# Replacements in a nanobody against CheW

The target is the chemotaxis protein CheW from unclassified Spirochaetota.

Target sequence: MPVETDINVTANSAQQYVTFIINNEIYGIEVLRVKEIVGMTTITPVPNSEKYLKGVINLRGLVVPVIDLRLKFNLPEKEYDAFTVILIVEHKNSLVGVIVDSVSDVITAKGKLQDVPNFHTSIEREVLKGVLNQDNNLIIILNPDIMLTAKDVESISEFGEDSAVDEEAKEKF

Starting nanobody, numbered sequentially rather than by an antibody scheme: QVQLQESGGGLVQPGGSLRLSCAASGTIRSSLLMGWYRQAPGKERELVASIFSGGYTQYAESVEGRFTISRDNVKNTLYLQMNSLKPEDTAMYYCRDHQRDSWGQGTQVTVSS

Co-folded model of the target and the binder:
């Protein structure tokens, strides 16, 4: 009888994810959607925005909105520390920064995503792509395309964030 | 796949310094995550230092303030400057590129009087 074939191998690469920690759980975003990983930098607040929309940063002259995933997932706030990073993620045809507790790894998936279990009631189902169970870890895969809502985009547009660009920005430090 | 080759290990007295290099066999573009790891006899491999594509660095508590990771994207080389070395730093040191899932073969660092 035919053995189960691994169709992902015929595509000449398995799907890769950047994995990170939020509130002691492991999450992942497709590696091709992550443009870079930077340390915390000055965030300019956006008025009248959701709490999870922390504001905008200056990334080498680009104004990039930044969200805090703990707040977006309705999890307790955590003081930022030396392990806190911002994942710069492609959101449609622009960028969004995603604050996470720490980056864990870049992994290669050994199988296909499974359906999202209901045990994650604090996480909106639309944000989730699925789950990997790999190497005794449960890894929750996020869909970066819906990280910002239409309301969030409106808040950023009304702010006129280009005026907040700091010409002395030191995004590489 | 990129092949990684570490060098610069050796025998050094406590308080001494070493600089490890990790040369790539092919072009290294900015990887999202690279790091140095070490493994002492009878212990598990542990992370020593990380560098992200944006240049941000992180260190294990045991080496913070003594070790410095850096990356030269032109030379395709990752470095680990190790100062104020202690006997506890004795280990095989490995370079890793997480995005390309590549490990080097390792270079031995021995800190002994």
């Amino acid at each position: 009888m035919p053995v189960e074939t691994d169709i992902n191998v015929t595509a000449n690469s398995a799907q890769q994810y950047v994995t990170f920690i939020i509130n002691n759980e492991i999450y992942g975003i497709e590696v091709l959607r992550v443009k870079e990983i930077v340390g915390m930098t000055t965030i300019t607040p956006v008025p009248n925005s959701e709490k999870y929309l922390k504001g905008v940063i200056n990334l080498r002259g680009l104004v990039v909105p930044v969200i805090d995933l703990r707040l977006k997932f309705n999890l307790p706030e955590k003081e930022y520390d030396a392990f806190t990073v911002i994942l710069i993620v492609e959101h449609k045809n622009s960028l969004v920064g995603v604050i996470v507790d720490s980056v864990s790894d870049v992994i290669t998936a050994k199988g296909k995503l499974q359906d999202v279990p209901n045990f994650h009631t604090s996480i909106e189902r639309e944000v989730l792509k699925g789950v990997l169970n790999q190497d005794n870890n449960l890894i929750i895969i996020l869909n970066p395309d819906i990280m910002l809502t239409a309301k969030d985009v409106e808040s950023i547009s009304e702010f006129g964030e280009d005026s907040a660009v700091d010409e002395e920005a030191k995004e590489k430090f | 796949q990129v092949q990684l080759q570490e060098s610069g290990g050796g025998l050094v007295q406590p308080g001494g310094s070493l600089r490890l290099s990790c040369a790539a066999s092919g072009t290294i573009r900015s990887s999202l995550l690279m790091g140095w790891y070490r493994q002492a006899p009878g212990k598990e491999r542990e992370l020593v230092a990380s560098i992200f594509s944006g240049g941000y660095t992180q260190y294990a508590e045991s080496v913070e303030g003594r070790f410095t990771i850096s990356r030269d994207n032109v030379k395709n080389t990752l470095y680990l400057q190790m100062n104020s070395l202690k006997p506890e730093d004795t280990a095989m040191y490995y370079c890793r590129d997480h995005q390309r899932d590549s490990w080097g073969q390792g270079t031995q660092v021995t800190v002994s009087s």

All structures and outcomes here are computed predictions, and none has been measured in a laboratory.

## Mutant 1: F52L

What happens when leucine replaces Phe52 in CDR2, the nanobody's second binding loop?

Result: The modelled interface deteriorates, so the starting sequence remains the working design. Phe52 rests against the target's Ile37, Val85 and Val103, whereas leucine keeps Ile37 and Val85 but loses Val103. Both side chains are hydrophobic, but the broad ring probably fits this patch better.

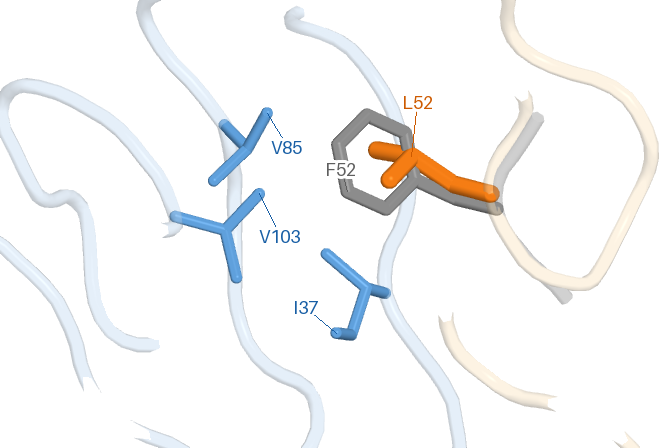
F52L, with the old side chain in gray, the new one in orange and target residues Ile37, Val85 and Val103 in blue. The close-ups each come from a single predicted structure, whose polar contacts are dashed; a bond that most other predictions lack is treated as absent in the text.

## Mutant 2: R96G

How does the nanobody fare with glycine in place of Arg96 in CDR3?

Result: By the model, it is far less likely to bind, and Arg96 stays. Arginine only grazes the target's Asp105, and glycine makes no lasting contact. So small a contact hardly explains so large a loss. The positive charge may matter near Asp105, or glycine may loosen the loop.

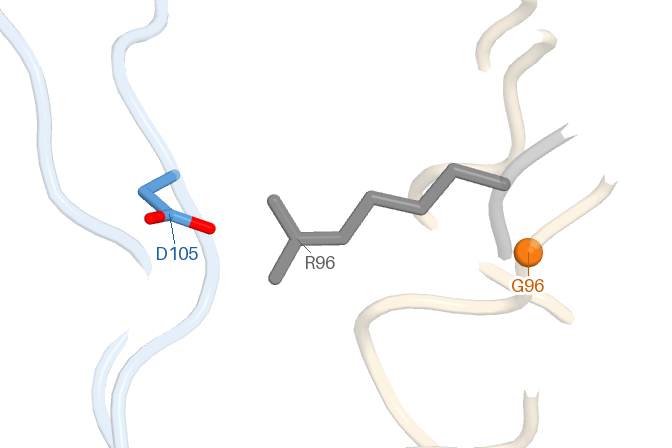
R96G beside the target's Asp105.

## Mutant 3: L33I

Does it matter if Leu33 in CDR1 becomes its isomer, isoleucine?

Result: The modelled interface improves, and L33I enters the working design. Leucine lies against the target's Asp105, while isoleucine also reaches Ile37, Val103 and Val106. Branching closer to the backbone seems to suit this largely hydrophobic surface. Elsewhere, the binder's Arg96 gains a salt bridge to Asp105, which may contribute.

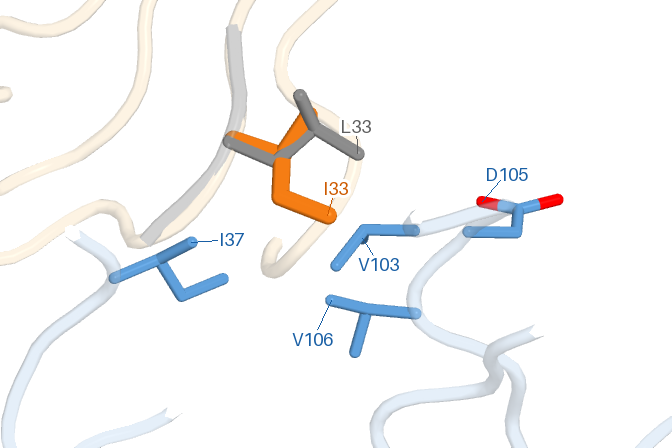
L33I among target residues Ile37, Val103, Asp105 and Val106.

## Mutant 4: S53D

What follows when Ser53 in CDR2 becomes aspartate?

Result: Binding becomes less likely in the model, and the replacement is dropped. Serine sits against the target's Glu36 and hydrogen-bonds to the backbone of Ile37, but aspartate merely brushes both. The binder's Gln99 also loses contact with target Val106. Aspartate's negative charge may repel Glu36, and its charged side chain cannot donate a hydrogen bond as serine's can.

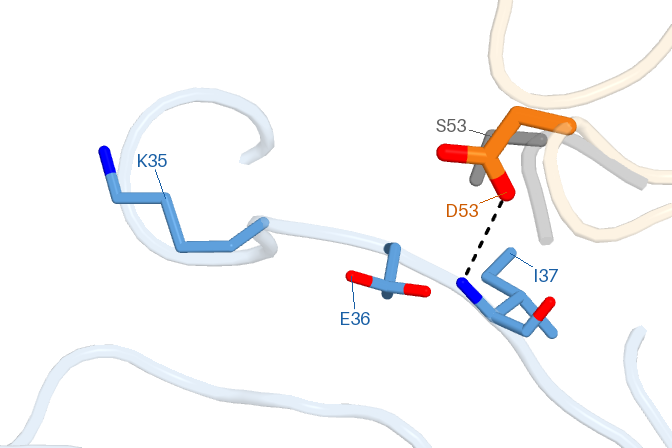
S53D near target residues Lys35, Glu36 and Ile37.

## Mutant 5: F52L and G54D

What do leucine at 52 and aspartate at 54 do together in CDR2?

Result: The pair makes the modelled interface deteriorate, and neither is kept. In the working design, Phe52 meets the target's Ile37 and Val103; leucine trades Val103 for Val85. Gly54's backbone hydrogen bond with target Ile37 gives way to an aspartate that touches Val38 and bonds to the backbone of Gly39.

The binder's Tyr56 also loses target Val85, and its Gln58 loses a hydrogen bond to the Ala82 backbone. Since F52L alone is unfavorable in the starting design, the effect of G54D remains unclear.

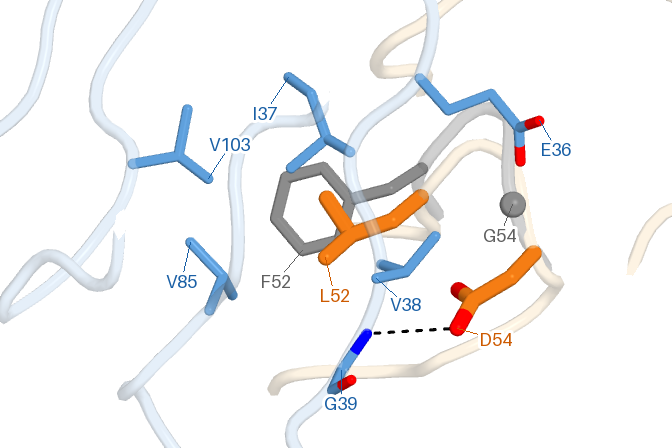
F52L and G54D with target residues Glu36, Ile37, Val38, Gly39, Val85 and Val103.

## Mutant 6: H98I

What is the effect of isoleucine in place of His98 in CDR3?

Result: The modelled interface deteriorates sharply, so histidine stays. His98 hydrogen-bonds to the target's Asp105 and leans on Val106. Isoleucine's side chain cannot form that bond, a plausible cause, but the mutant cannot be placed reliably enough to read its contacts.

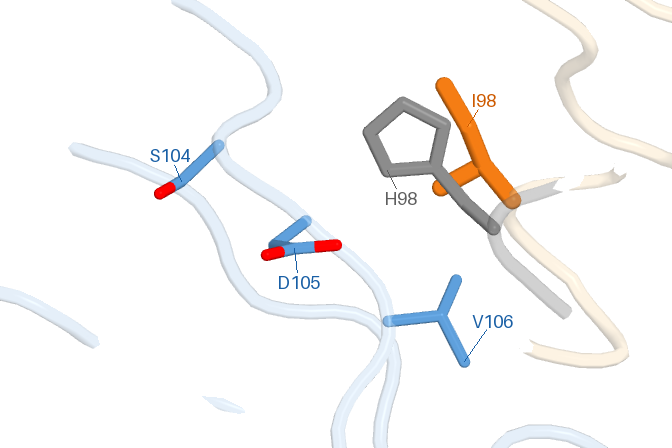
H98I with target residues Ser104, Asp105 and Val106.

## Mutant 7: I33V

How does the smaller valine compare with Ile33 in CDR1?

Result: This mutant is less likely to bind, by the model, and Ile33 is retained. Valine only skims the target's Ile37, Val103 and Val106 and no longer meets Asp105. The binder's neighboring Leu32 also loses target Glu36. Valine branches as isoleucine does but is a carbon shorter, which suggests that reach matters as well as shape.

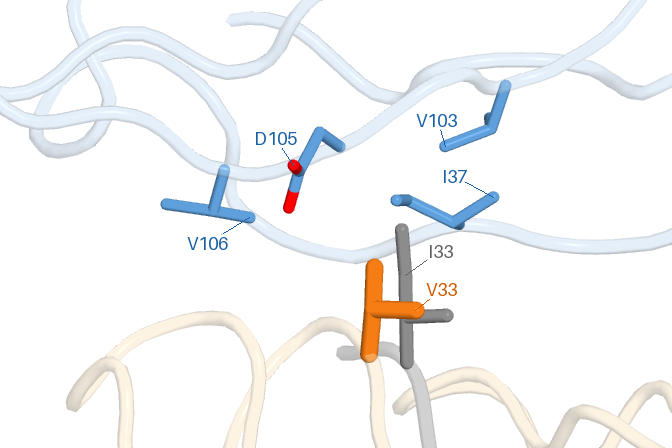
I33V facing target residues Ile37, Val103, Asp105 and Val106.

## Mutant 8: I33Y

And how does the larger tyrosine compare with Ile33?

Result: The modelled interface deteriorates, leaving the working design unchanged. Tyrosine keeps contact with the target's Val103 and Asp105 but gives up Ile37 and Val106. Taken with leucine and valine, this suggests that the site favors isoleucine's particular shape over sheer bulk.

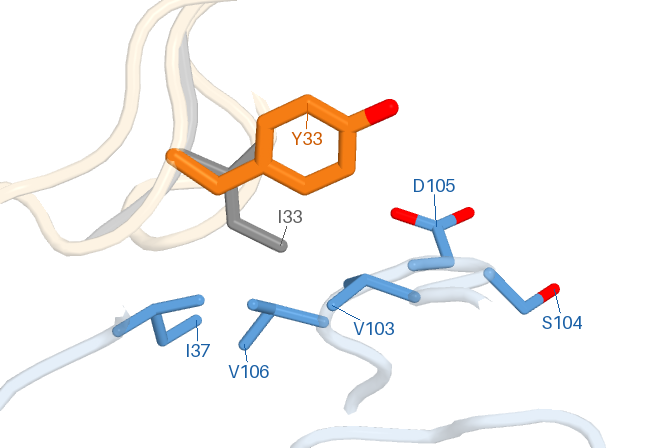
I33Y with target residues Ile37, Val103, Ser104, Asp105 and Val106.

## Mutant 9: L32W and Y56K

What if Leu32 in CDR1 becomes tryptophan while Tyr56 in CDR2 becomes lysine?

Result: The model finds binding much less likely, and both replacements are discarded. Leu32 nestles against the target's Val34, Glu36 and Ile37, while Tyr56 touches Gly39 and Val85 and hydrogen-bonds to the backbone of Ala82. The mutant has no dependable position on the target. Tryptophan may crowd its site, or lysine may suit its uncharged surroundings poorly, but their effects cannot be separated.

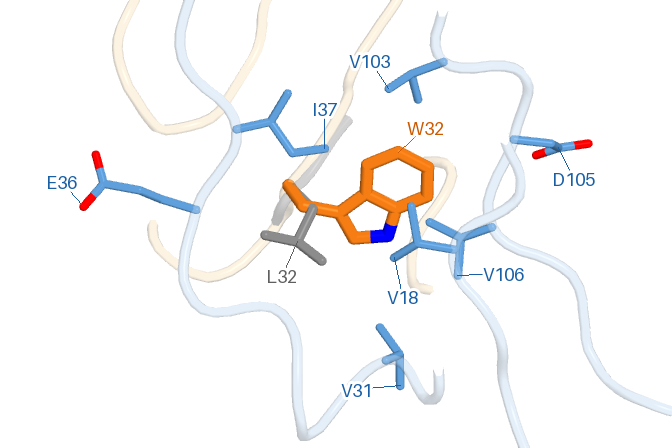
L32W, with the mutant laid onto the earlier design's pose, near target residues Val18, Val31, Glu36, Ile37, Val103, Asp105 and Val106.

## Mutant 10: F52L and H98Y

How does leucine at 52 in CDR2 combine with tyrosine at 98 in CDR3?

Result: The modelled interface deteriorates, and neither replacement carries forward. Leucine this time retains the target's Ile37 and Val103 and adds Val85. Tyrosine lies against Asp105 and Val106 but lacks histidine's hydrogen bond to Asp105.

Elsewhere in the binder, Tyr56 gains contact with target Ala82, while Ile33 and Gln58 lose their packing against Asp105 and Phe83, respectively. The missing ring at 52 and the missing bond at 98 could each contribute.

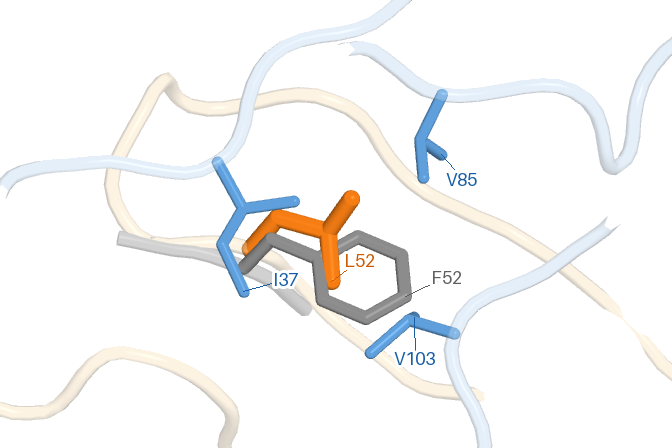
F52L in this double mutant, with target residues Ile37, Val85 and Val103.

## Mutant 11: F52Y

What does adding a hydroxyl to the ring of the binder's Phe52 do?

Result: It makes the nanobody less likely to bind, by the model, so Phe52 stays. Tyrosine touches the target's Ile37 and Val103 just as phenylalanine does, so the contacts do not explain the decline. One possibility is the cost of holding a polar group against a hydrophobic patch.

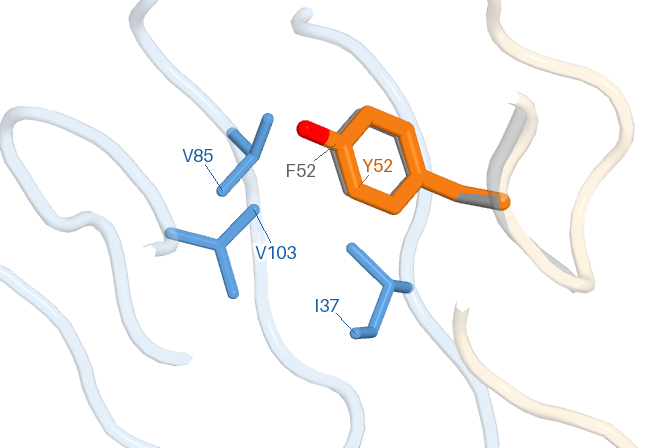
F52Y beside target residues Ile37, Val85 and Val103.

## Mutant 12: G54I

What happens when Gly54 in CDR2 becomes isoleucine?

Result: A large deterioration of the modelled interface follows, and the replacement is rejected. Glycine's backbone hydrogen-bonds to that of the target's Ile37, whereas the mutant yields no trustworthy arrangement of the complex. A bulky side chain branching next to the backbone may crowd this close approach or distort the loop.

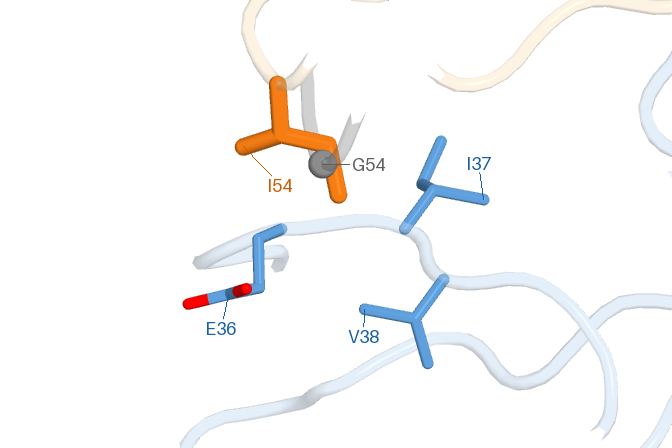
G54I with target residues Glu36, Ile37 and Val38.

## Mutant 13: S53N and Y56H

How does CDR2 respond to asparagine at 53 together with histidine at 56?

Result: The nanobody is more likely to bind, by the model, and both replacements join L33I in the working design. Asparagine preserves serine's contact with the target's Glu36 and its hydrogen bond to the Ile37 backbone, and adds a bond to the Lys35 backbone. Histidine keeps Gly39 and gains Val38, giving up tyrosine's contact with Val85 and its bond to Ala82.

Unlike aspartate, asparagine is neutral and can donate hydrogen bonds, which may suit this stretch of backbone. Neither replacement is tested alone, however, so the credit belongs to the pair.

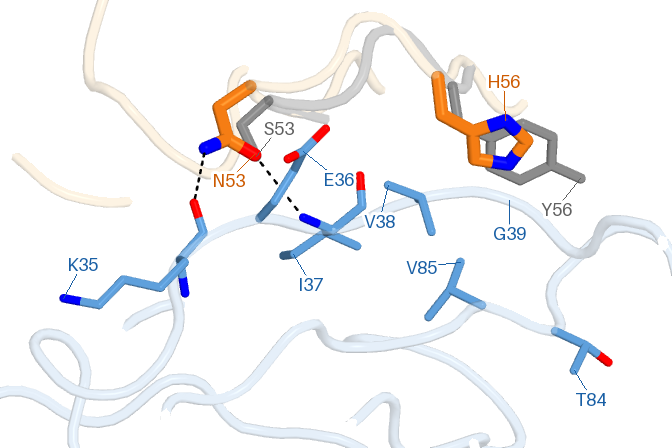
S53N and Y56H with target residues Lys35, Glu36, Ile37, Val38, Gly39, Thr84 and Val85.

## Mutant 14: F52E

What comes of replacing the binder's Phe52 with glutamate?

Result: The modelled interface deteriorates, and phenylalanine is retained. Glutamate still reaches the target's Ile37 and Val103. The binder's His56 gains contact with target Val85, while its Gln58 loses a hydrogen bond to the Phe83 backbone. Although position 52 keeps its partners, a charge is probably costly among these hydrophobic side chains.

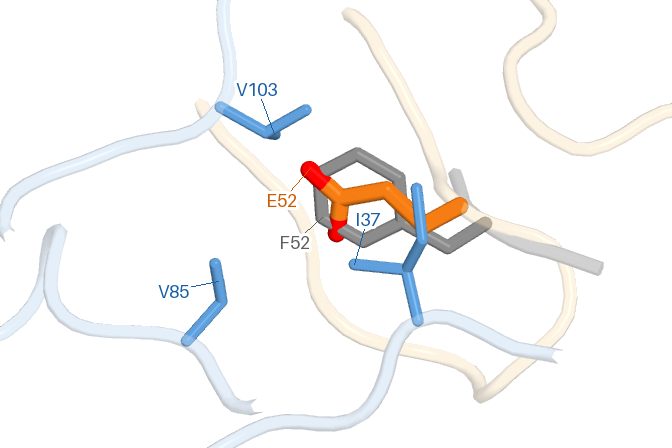
F52E facing target residues Ile37, Val85 and Val103.

## Mutant 15: G54S

What happens when Gly54 in CDR2 becomes serine?

Result: The modelled interface improves, and G54S is adopted. With Asn53 and His56 in place, glycine makes only glancing contact with the target's Glu36 and Ile37. Serine settles against Glu36 and Val38 and hydrogen-bonds to the Ile37 backbone. A small polar side chain seems to fit where isoleucine does not, although the two are tested with different neighbors in the loop.

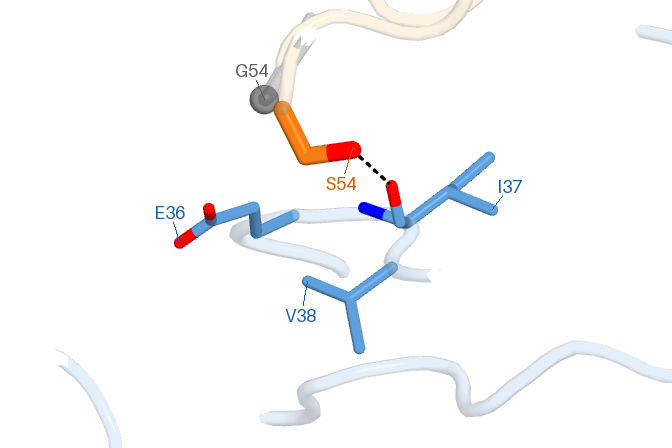
G54S beside target residues Glu36, Ile37 and Val38.

## The design with L33I, S53N, G54S and Y56H

The best design overall carries these four replacements and, by the model, is far more likely to bind than the starting nanobody. Its interface is predicted with confidence.

Final sequence: QVQLQESGGGLVQPGGSLRLSCAASGTIRSSLIMGWYRQAPGKERELVASIFNSGHTQYAESVEGRFTISRDNVKNTLYLQMNSLKPEDTAMYYCRDHQRDSWGQGTQVTVSS

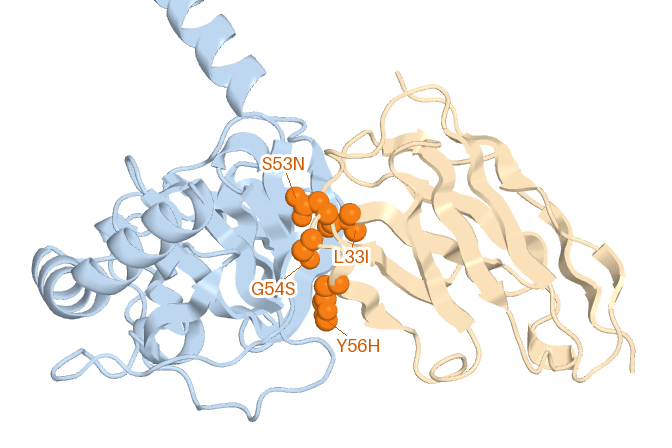
The whole final complex, with the target in pale blue, the binder in pale orange and the side chains that differ from the start as orange spheres.

## What CheW wants from a binder

The predictions favor closely fitted hydrophobic side chains over the target strands bearing Ile37, Val103 and Val106. Isoleucine at binder position 33 does better than leucine, valine or tyrosine, and phenylalanine at 52 does better than leucine, tyrosine or glutamate.

Along the target's Lys35 to Gly39, they favor compact, neutral side chains that hydrogen-bond to the backbone: asparagine at binder position 53 and serine at 54. Histidine at 56 lies against Val38 and Gly39, though it is supported only in combination with Asn53.

Around the target's Asp105, they favor polar partners, with a salt bridge from the binder's Arg96 and a hydrogen bond from its His98. The remaining modelled contacts come from binder residues never varied alone: Leu32 meets target Val34, Gln58 meets Ala82 and Phe83, and Gln99 meets Gln16, Val31 and Val106.

The predictions argue against negative charge at binder positions 52 and 53. They weigh most heavily against isoleucine at 54 or 98, glycine at 96, and the pairing of tryptophan at 32 with lysine at 56.